Engineer: The target is a CYTH domain-containing protein with this sequence: MDLPSRNVEIKAKVRDFESIILKAEEMSGKEPIKLNQKDIFYHSFCRENRLKLRDENGCGTLISYSRPDLEGPKLSKYKKCQVNDPSALSAVLEDALGVKGVVKKQRFLFLVGQTRIHIDQVEGLGNFMELEVGLRDTQSVEEGQVIAQELMSQLGVSETDLLAGAYMDMMQKHSETVSI

The starting design is a 75-residue minibinder: GKSKKEIYDNALDDYEDFMEVFEAYGEGIDVFALAKNINLSSLSKEELEAFLELFKKNANYPEQYEELKEYVESQ

The two are predicted to dock like this:
Amino acid sequence: MDLPSRNVEIKAKVRDFESIILKAEEMSGKEPIKLNQKDIFYHSFCRENRLKLRDENGCGTLISYSRPDLEGPKLSKYKKCQVNDPSALSAVLEDALGVKGVVKKQRFLFLVGQTRIHIDQVEGLGNFMELEVGLRDTQSVEEGQVIAQELMSQLGVSETDLLAGAYMDMMQKHSETVSI
Amino acid sequence: GKSKKEIYDNALDDYEDFMEVFEAYGEGIDVFALAKNINLSSLSKEELEAFLELFKKNANYPEQYEELKEYVESQ
């Protein structure tokens, strides 16, 4: 079992998609890795769990999940099944259960040094970005924050567009969140 | 009619799906558009009111709550 890694995360709304893509390409020196992700949510008769199918570039995952328990401490639970033919499974599940909703996005992934940059176009919902600075064992959170802020500046991301939430290694802290 | 348990269970189903998407992007997401993408209009008025109560009690996003309340009232 791998130990949890430490990272510093920034999430932001993207106002000018074309601009941030060009800047990320310049920073990485490479074309992005493109992922087309479609989540199909189905009606479910199981009262404890929800069901969705994720199709990511033709690679399917059927996911049973439950979200926060509204009474007392509970664990989020996910069970996953890999699916070779998500289009065919989607047709079957649509007939058997009906489709509740669909969320589509295109994700553009760039690697810049120790940082993963995700730029997401979520159809009908908005454009977003995420920086994930992987900390080396010898680096502090503060050093990671400096790296993240420098990359934000290069990408043209304003502090006014930042969204709540940066994530810390849970091995080091229990419920601590690092936000920039 | 539906029982109180059925109303709550149906609202909870949609709440869980809504929150699966909402929590990925938080305050940045357009809650009206998300409500449409998760097809909240298929819920009865009573179920939508239960959905709102779940969001108010558990999600703690007051601005998004008011926006969702406006959505529900428009249905």

How does it sit on the target?

Analyst: Every structure and binding effect here is computed, and none is measured. The binder's first helix presents acidic residues, Asp13, Asp14, Glu16, Asp17, Glu20 and Glu23, to a basic patch formed by target Arg47, Arg50, Lys52, Arg67 and Lys100.

The neighbouring surface is more hydrophobic. Binder Val21 rests on target Phe41 and Val103, while binder Tyr25 lies against target Val122 and Phe128 and hydrogen-bonds to Lys105 and Asp120. The binder's following loop and second helix reach target Leu125, Val102 and Phe41.

Engineer: With that design as the reference, what does the binder edit Asn10Trp do?

Analyst: Asn10, in the first helix, only grazes target Arg47. The mutant ranks about level with the reference, which stays. The tryptophan finds no lasting partner, although binder Leu12 now touches target Leu70. Extra surface probably offers little without something to bury it against.

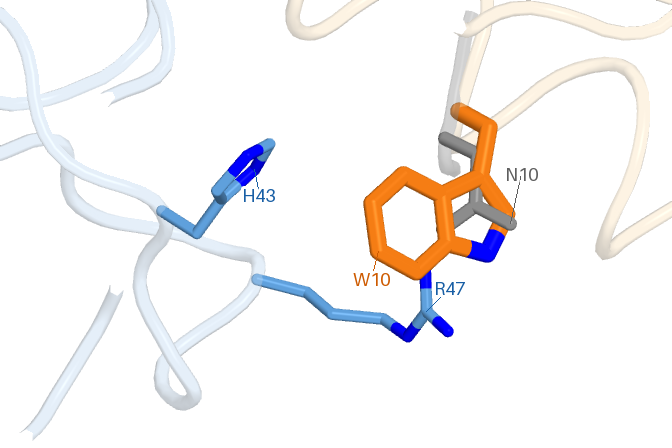
Asn10Trp near target His43 and Arg47, with the old side chain gray, the new one orange and target residues blue. These views use one predicted model apiece and draw its polar contacts as dashes; a bond that most other predictions lack is treated as absent in the text.

Engineer: What about Gly28Met?

Analyst: Gly28 lies in the loop after the first helix, just brushing target Lys13, Phe128 and Leu163. Predicted affinity falls sharply. The mutant has no reliable pose to inspect, but the loop may depend on glycine's small size or backbone freedom.

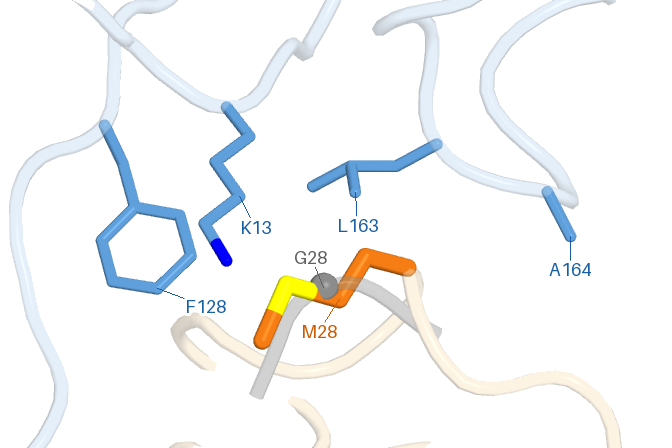
Gly28Met with target Lys13, Phe128, Leu163 and Ala164.

Engineer: And Ile29Thr, next door?

Analyst: Ile29 leans on target Leu125. Predicted affinity is essentially unchanged, so the reference keeps isoleucine. The smaller, more polar threonine makes no steady contact, and binder Asn37 loses its backbone hydrogen bond to target Val102. Neither contact seems decisive in this design.

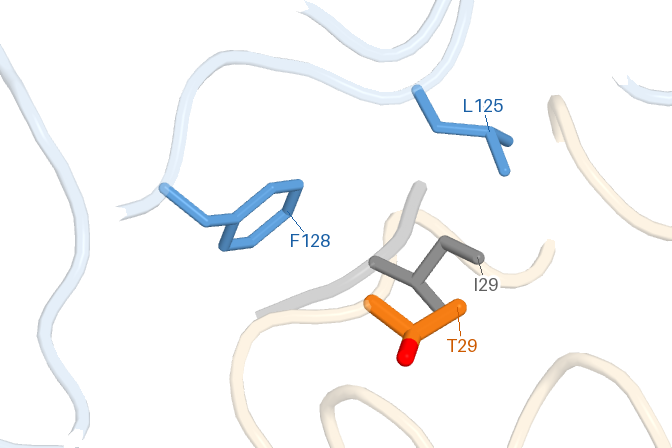
Ile29Thr beside target Leu125 and Phe128.

Engineer: How does Gly28Thr fare?

Analyst: It replaces the same glycine at the fringe of target Lys13, Phe128 and Leu163, and the mutant ranks lower. Its placement is uncertain. Threonine branches close to the backbone, which might interfere with the loop's turn.

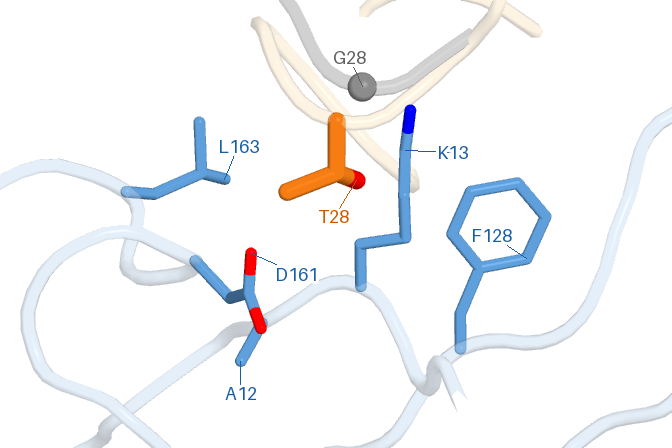
Gly28Thr among target Ala12, Lys13, Phe128, Asp161 and Leu163.

Engineer: What happens with Gly28Pro?

Analyst: With proline replacing that lightly contacting glycine, predicted affinity decreases. No dependable pose emerges. Proline's ring restricts the backbone, so the result fits the idea that this loop needs a shape that glycine adopts easily.

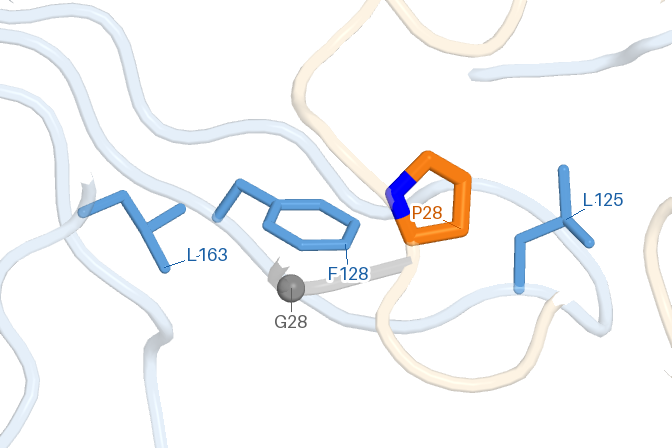
Gly28Pro laid onto the earlier design's pose, near target Leu125, Phe128 and Leu163.

Engineer: And Leu34Phe, in the second helix?

Analyst: Leu34 sits against target Leu125. This mutant ranks below the reference. Its contacts cannot be read with confidence, though a rigid ring may fit poorly where two leucines meet.

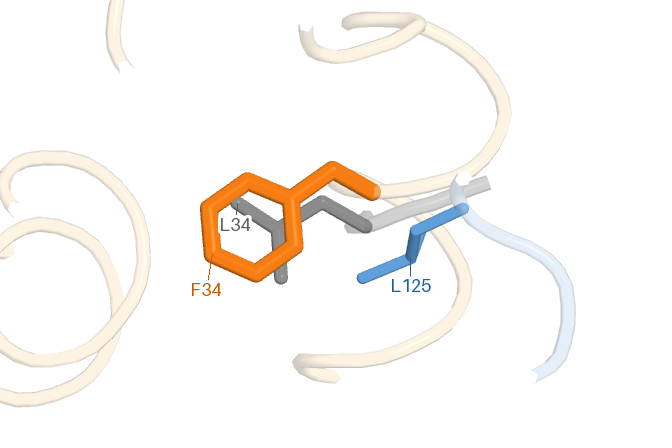
Leu34Phe beside target Leu125.

Engineer: What does Asp13Trp + Asn58Met do?

Analyst: Asp13 forms salt bridges with target Arg47 and Arg50, while Asn58, in the third helix, scarcely reaches target Leu70. Predicted affinity falls steeply, and the pose is unresolved. Putting a bulky neutral ring in place of an acid among arginines is a plausible cause, but the effects of the two edits cannot be separated.

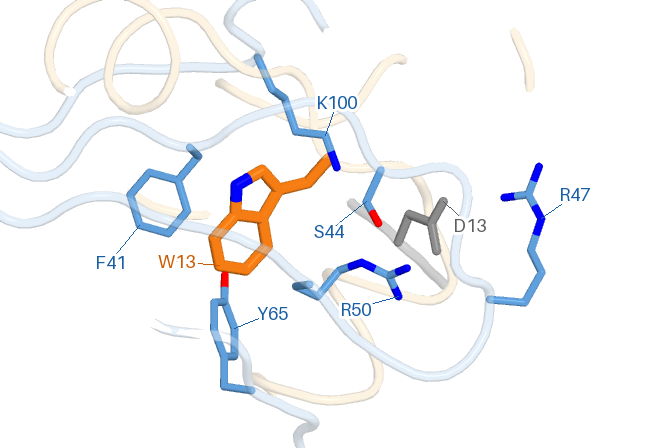
Asp13Trp laid onto the earlier design's pose, with target residues including Arg47, Arg50 and Lys100.

Engineer: How about Ile38Glu?

Analyst: Ile38, in the second helix, rests on target Phe41. The mutant ranks lower and has no trustworthy pose. Burying a charged group against a nonpolar ring would probably cost hydration and give little back.

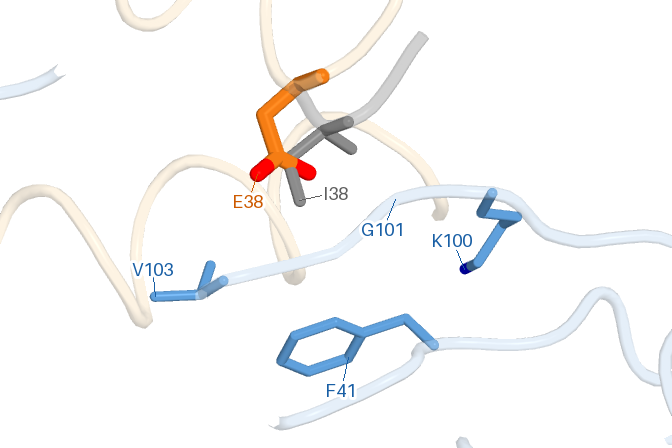
Ile38Glu with target Phe41, Lys100, Gly101 and Val103.

Engineer: And Ile38Phe?

Analyst: This replaces the same isoleucine on target Phe41. Predicted affinity rises greatly, and the mutant becomes the reference. Phe38 keeps that contact and extends to target Lys100 and Gly101, suggesting that a broad aromatic face covers this patch more fully.

Elsewhere, binder Leu12 meets target Leu70, binder Asp17 meets target Arg50, and binder Asp13 takes over Asp14's salt bridge to target Lys100. Binder Glu20 loses its packing against target Tyr65, and binder Asn37 its backbone bond to target Val102.

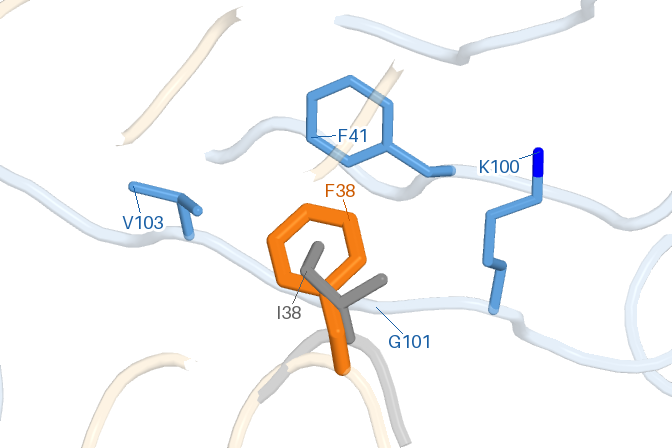
Ile38Phe with target Phe41, Lys100, Gly101 and Val103.

Engineer: With Phe38 in place, what does Gly28Met do?

Analyst: Gly28 still skims target Lys13, Phe128 and Leu163. The mutant ranks lower than the new reference. This time the pose is readable: methionine presses against those residues and target Ala12, while binder Tyr25 loses its hydrogen bond to target Asp120. The added packing may come at the price of a strained loop.

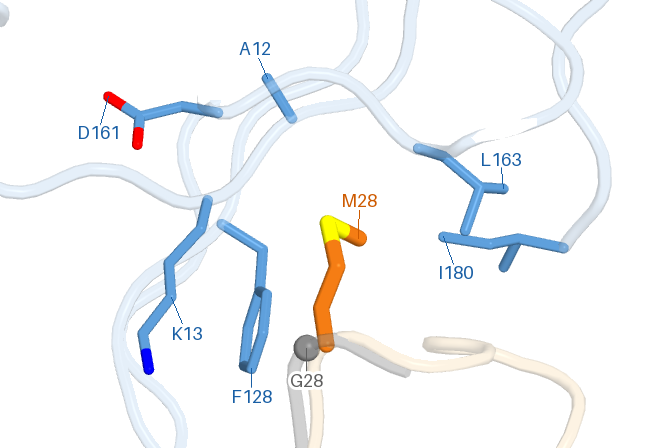
Gly28Met with target residues including Ala12, Lys13, Phe128 and Leu163.

Engineer: What about Ala33Trp?

Analyst: Ala33, in the second helix, has only a glancing contact with target Gly124 and Leu125. There is a large decrease in predicted affinity. Tryptophan covers both residues, but binder Leu34 loses its hold on target Leu125, so the ring may be displacing a neighbour. Binder Lys5 also approaches the like-charged target Arg47, and Tyr25's bond to target Asp120 goes. New contacts from binder Glu20 to target Phe41 and binder Glu23 to target Arg67 apparently do not compensate.

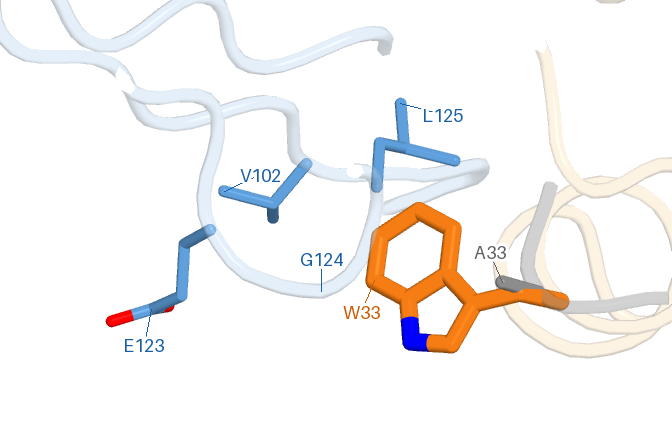
Ala33Trp near target Val102, Glu123, Gly124 and Leu125.

Engineer: How does Asp9Phe + Asn58Tyr compare?

Analyst: In the reference, Asp9 of the first helix lies against target Arg47 and forms a salt bridge with it, and Asn58 hardly meets target Leu70. The mutant ranks higher, and both edits join the reference.

Phe9 settles against target Phe45 and Arg67. Tyr58 lies along target Leu70 and Glu71, hydrogen-bonding to the latter, and binder Tyr15 also reaches Leu70. Binder Glu16 gives up a salt bridge, and Asp17 its packing, with target Arg50. The rings probably help by burying target loop surface, though neither edit can take the credit alone.

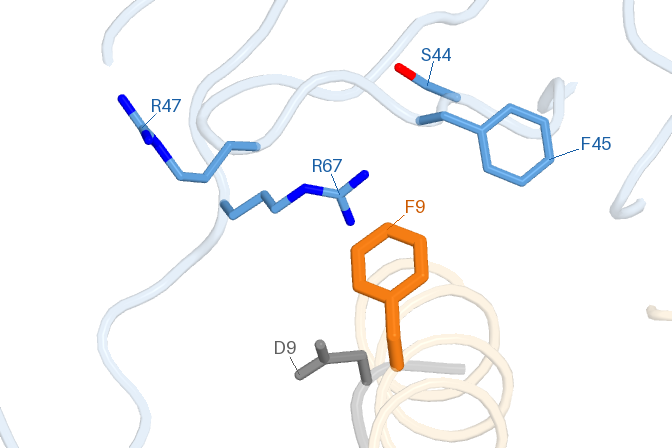
Asp9Phe with target Ser44, Phe45, Arg47 and Arg67.

Engineer: What does Phe9Leu do from there?

Analyst: It removes the ring resting on target Phe45 and Arg67, and predicted affinity falls. Leucine merely brushes target Arg47, and binder Tyr58 loses its hydrogen bond to target Glu71. Hydrophobicity alone seems insufficient here. A flat aromatic ring can pair with both another ring and an arginine's charged end.

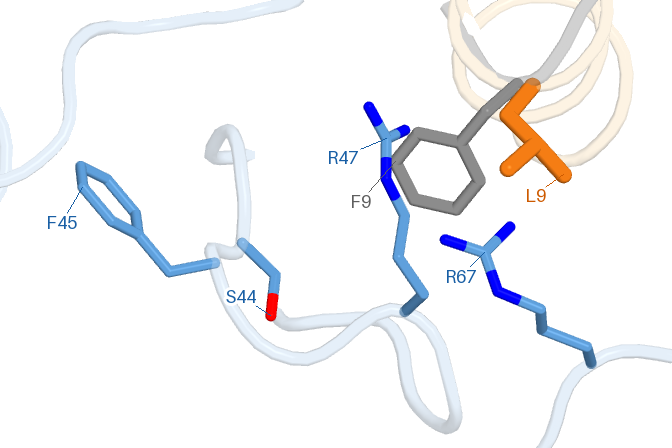
Phe9Leu with target Ser44, Phe45, Arg47 and Arg67.

Engineer: And Asp13Gly?

Analyst: Asp13 now forms salt bridges with target Arg67 and Lys100, plus a backbone hydrogen bond to Lys100. The mutant ranks lower. Glycine keeps only faint contact with target Arg50 and Lys100. Binder Asp14 picks up a bridge to that lysine, but binder Phe9 shifts from target Arg67 to Arg47, binder Lys5 nears Arg47 too, and binder Glu16 loses its backbone bond to target Arg50. The missing charge probably matters, and glycine may also loosen the helix.

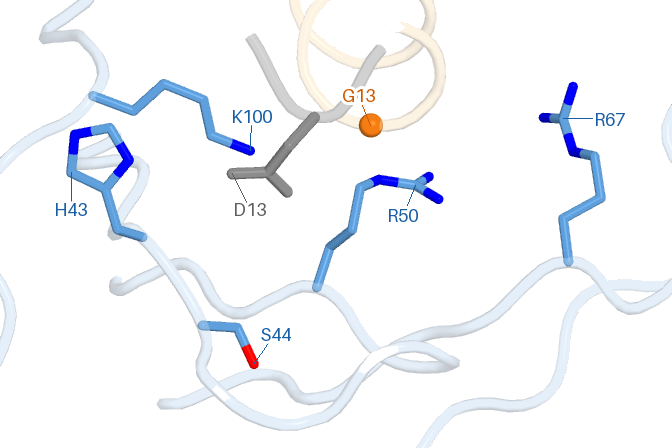
Asp13Gly among target His43, Ser44, Arg50, Arg67 and Lys100.

Engineer: What about Phe9Ile + Phe38Tyr?

Analyst: Phe9 contacts target Phe45 and Arg67, and Phe38 covers target Phe41, Lys100 and Gly101. Predicted affinity decreases sharply. Ile9 touches target Arg47 instead, while Tyr38 retains Phe41 and Gly101 but loses Lys100. Binder Glu16 parts from target Arg67, and binder Glu20 loses a bridge to target Arg50, although binder Asp17 gains packing there. Losing the ring at position 9 may hurt, as with leucine, but the effect of tyrosine's hydroxyl is not isolated.

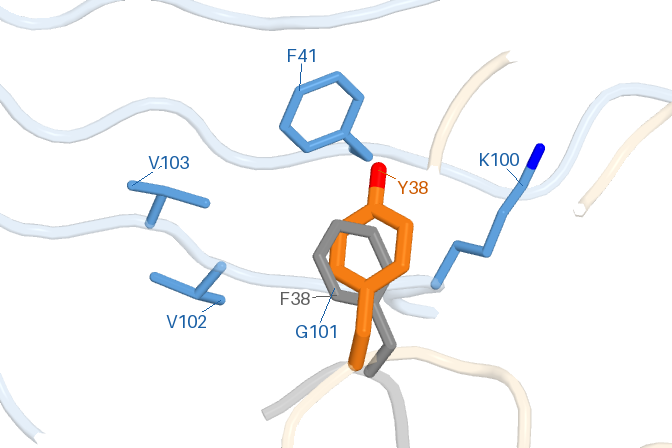
Phe38Tyr with target Phe41, Lys100, Gly101, Val102 and Val103.

Engineer: How does Ala33Ser fare?

Analyst: Ala33 is still just within reach of target Gly124 and Leu125. Predicted affinity increases, making this mutant the reference. Serine touches the same pair just as lightly. Binder Ile29 gains contact with target Phe128, and binder Tyr25 loses its bond to target Asp120. These contacts do not clearly explain the gain, though a small polar group may suit this edge of the interface.

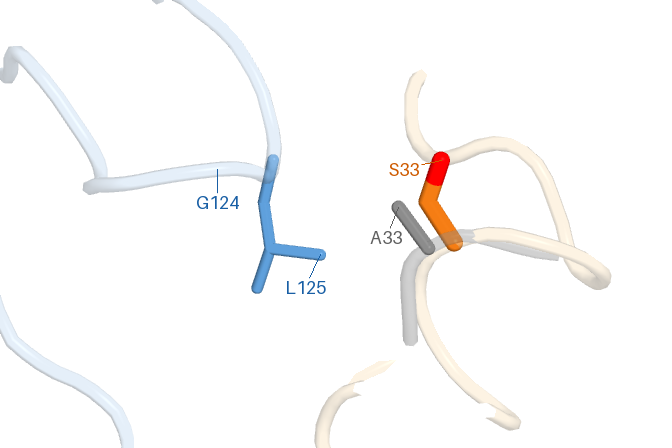
Ala33Ser beside target Gly124 and Leu125.

Engineer: And Phe38Met?

Analyst: Phe38 spans target Phe41, Lys100 and Gly101. The mutant ranks far lower, so phenylalanine stays. There is no convincing pose, but a flexible chain probably cannot reproduce the ring's broad, rigid face.

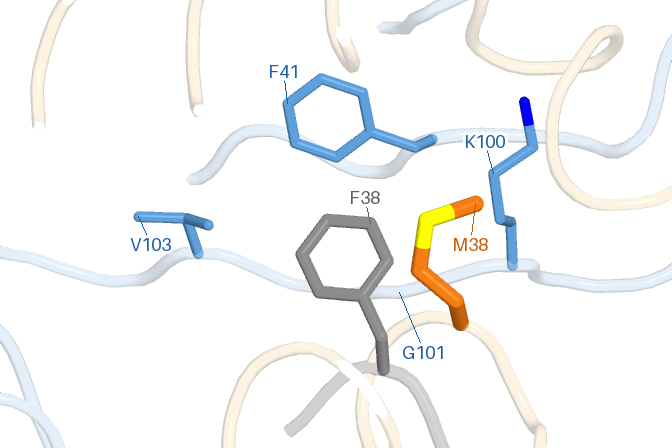
Phe38Met laid onto the earlier design's pose, with target Phe41, Lys100, Gly101 and Val103.

Engineer: Which design ranks highest overall?

Analyst: The one carrying Asp9Phe + Ala33Ser + Ile38Phe + Asn58Tyr. It ranks far higher than the start, and its interface is predicted with confidence. Its sequence is: GKSKKEIYFNALDDYEDFMEVFEAYGEGIDVFSLAKNFNLSSLSKEELEAFLELFKKYANYPEQYEELKEYVESQ

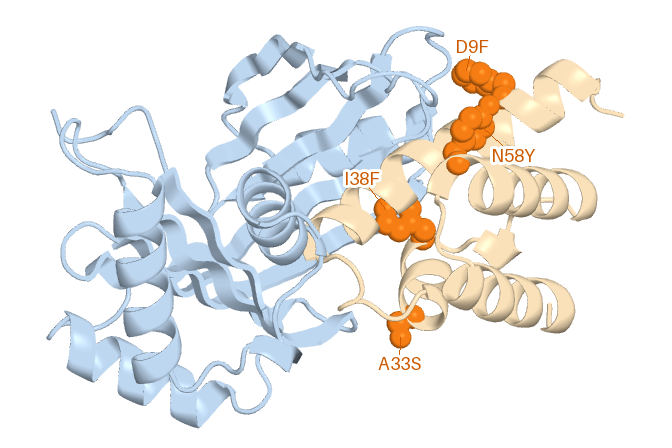
The final complex, with the target pale blue, the binder pale orange and side chains that differ from the start as orange spheres.

Engineer: So what does this target want from a binder?

Analyst: The predictions favor an acidic helix flanked by aromatic packing. Binder Asp13, Glu16, Asp17, Glu20 and Glu23 face target Arg50, Lys52, Arg67, Lys74 and Lys100, though of those acids only Asp13 is probed by an edit. The clearest preference is phenylalanine at binder position 38, over target Phe41, Lys100 and Gly101. Phenylalanine is also favored at position 9, against target Phe45 and Arg67. Binder Tyr58, on target Leu70 and Glu71, has support only as part of a paired edit.

Binder Val21, Tyr25, Ile29 and Leu34 complete the hydrophobic surface, with threonine tolerated at 29. The predictions also favor glycine at 28 and a small residue, preferably serine, at 33. They argue against added bulk at 28, 33 or 34, removing the acid at 13, placing an acid at 38, and trading the rings at 9 or 38 for aliphatic chains. Touching more of the target does not by itself raise predicted affinity.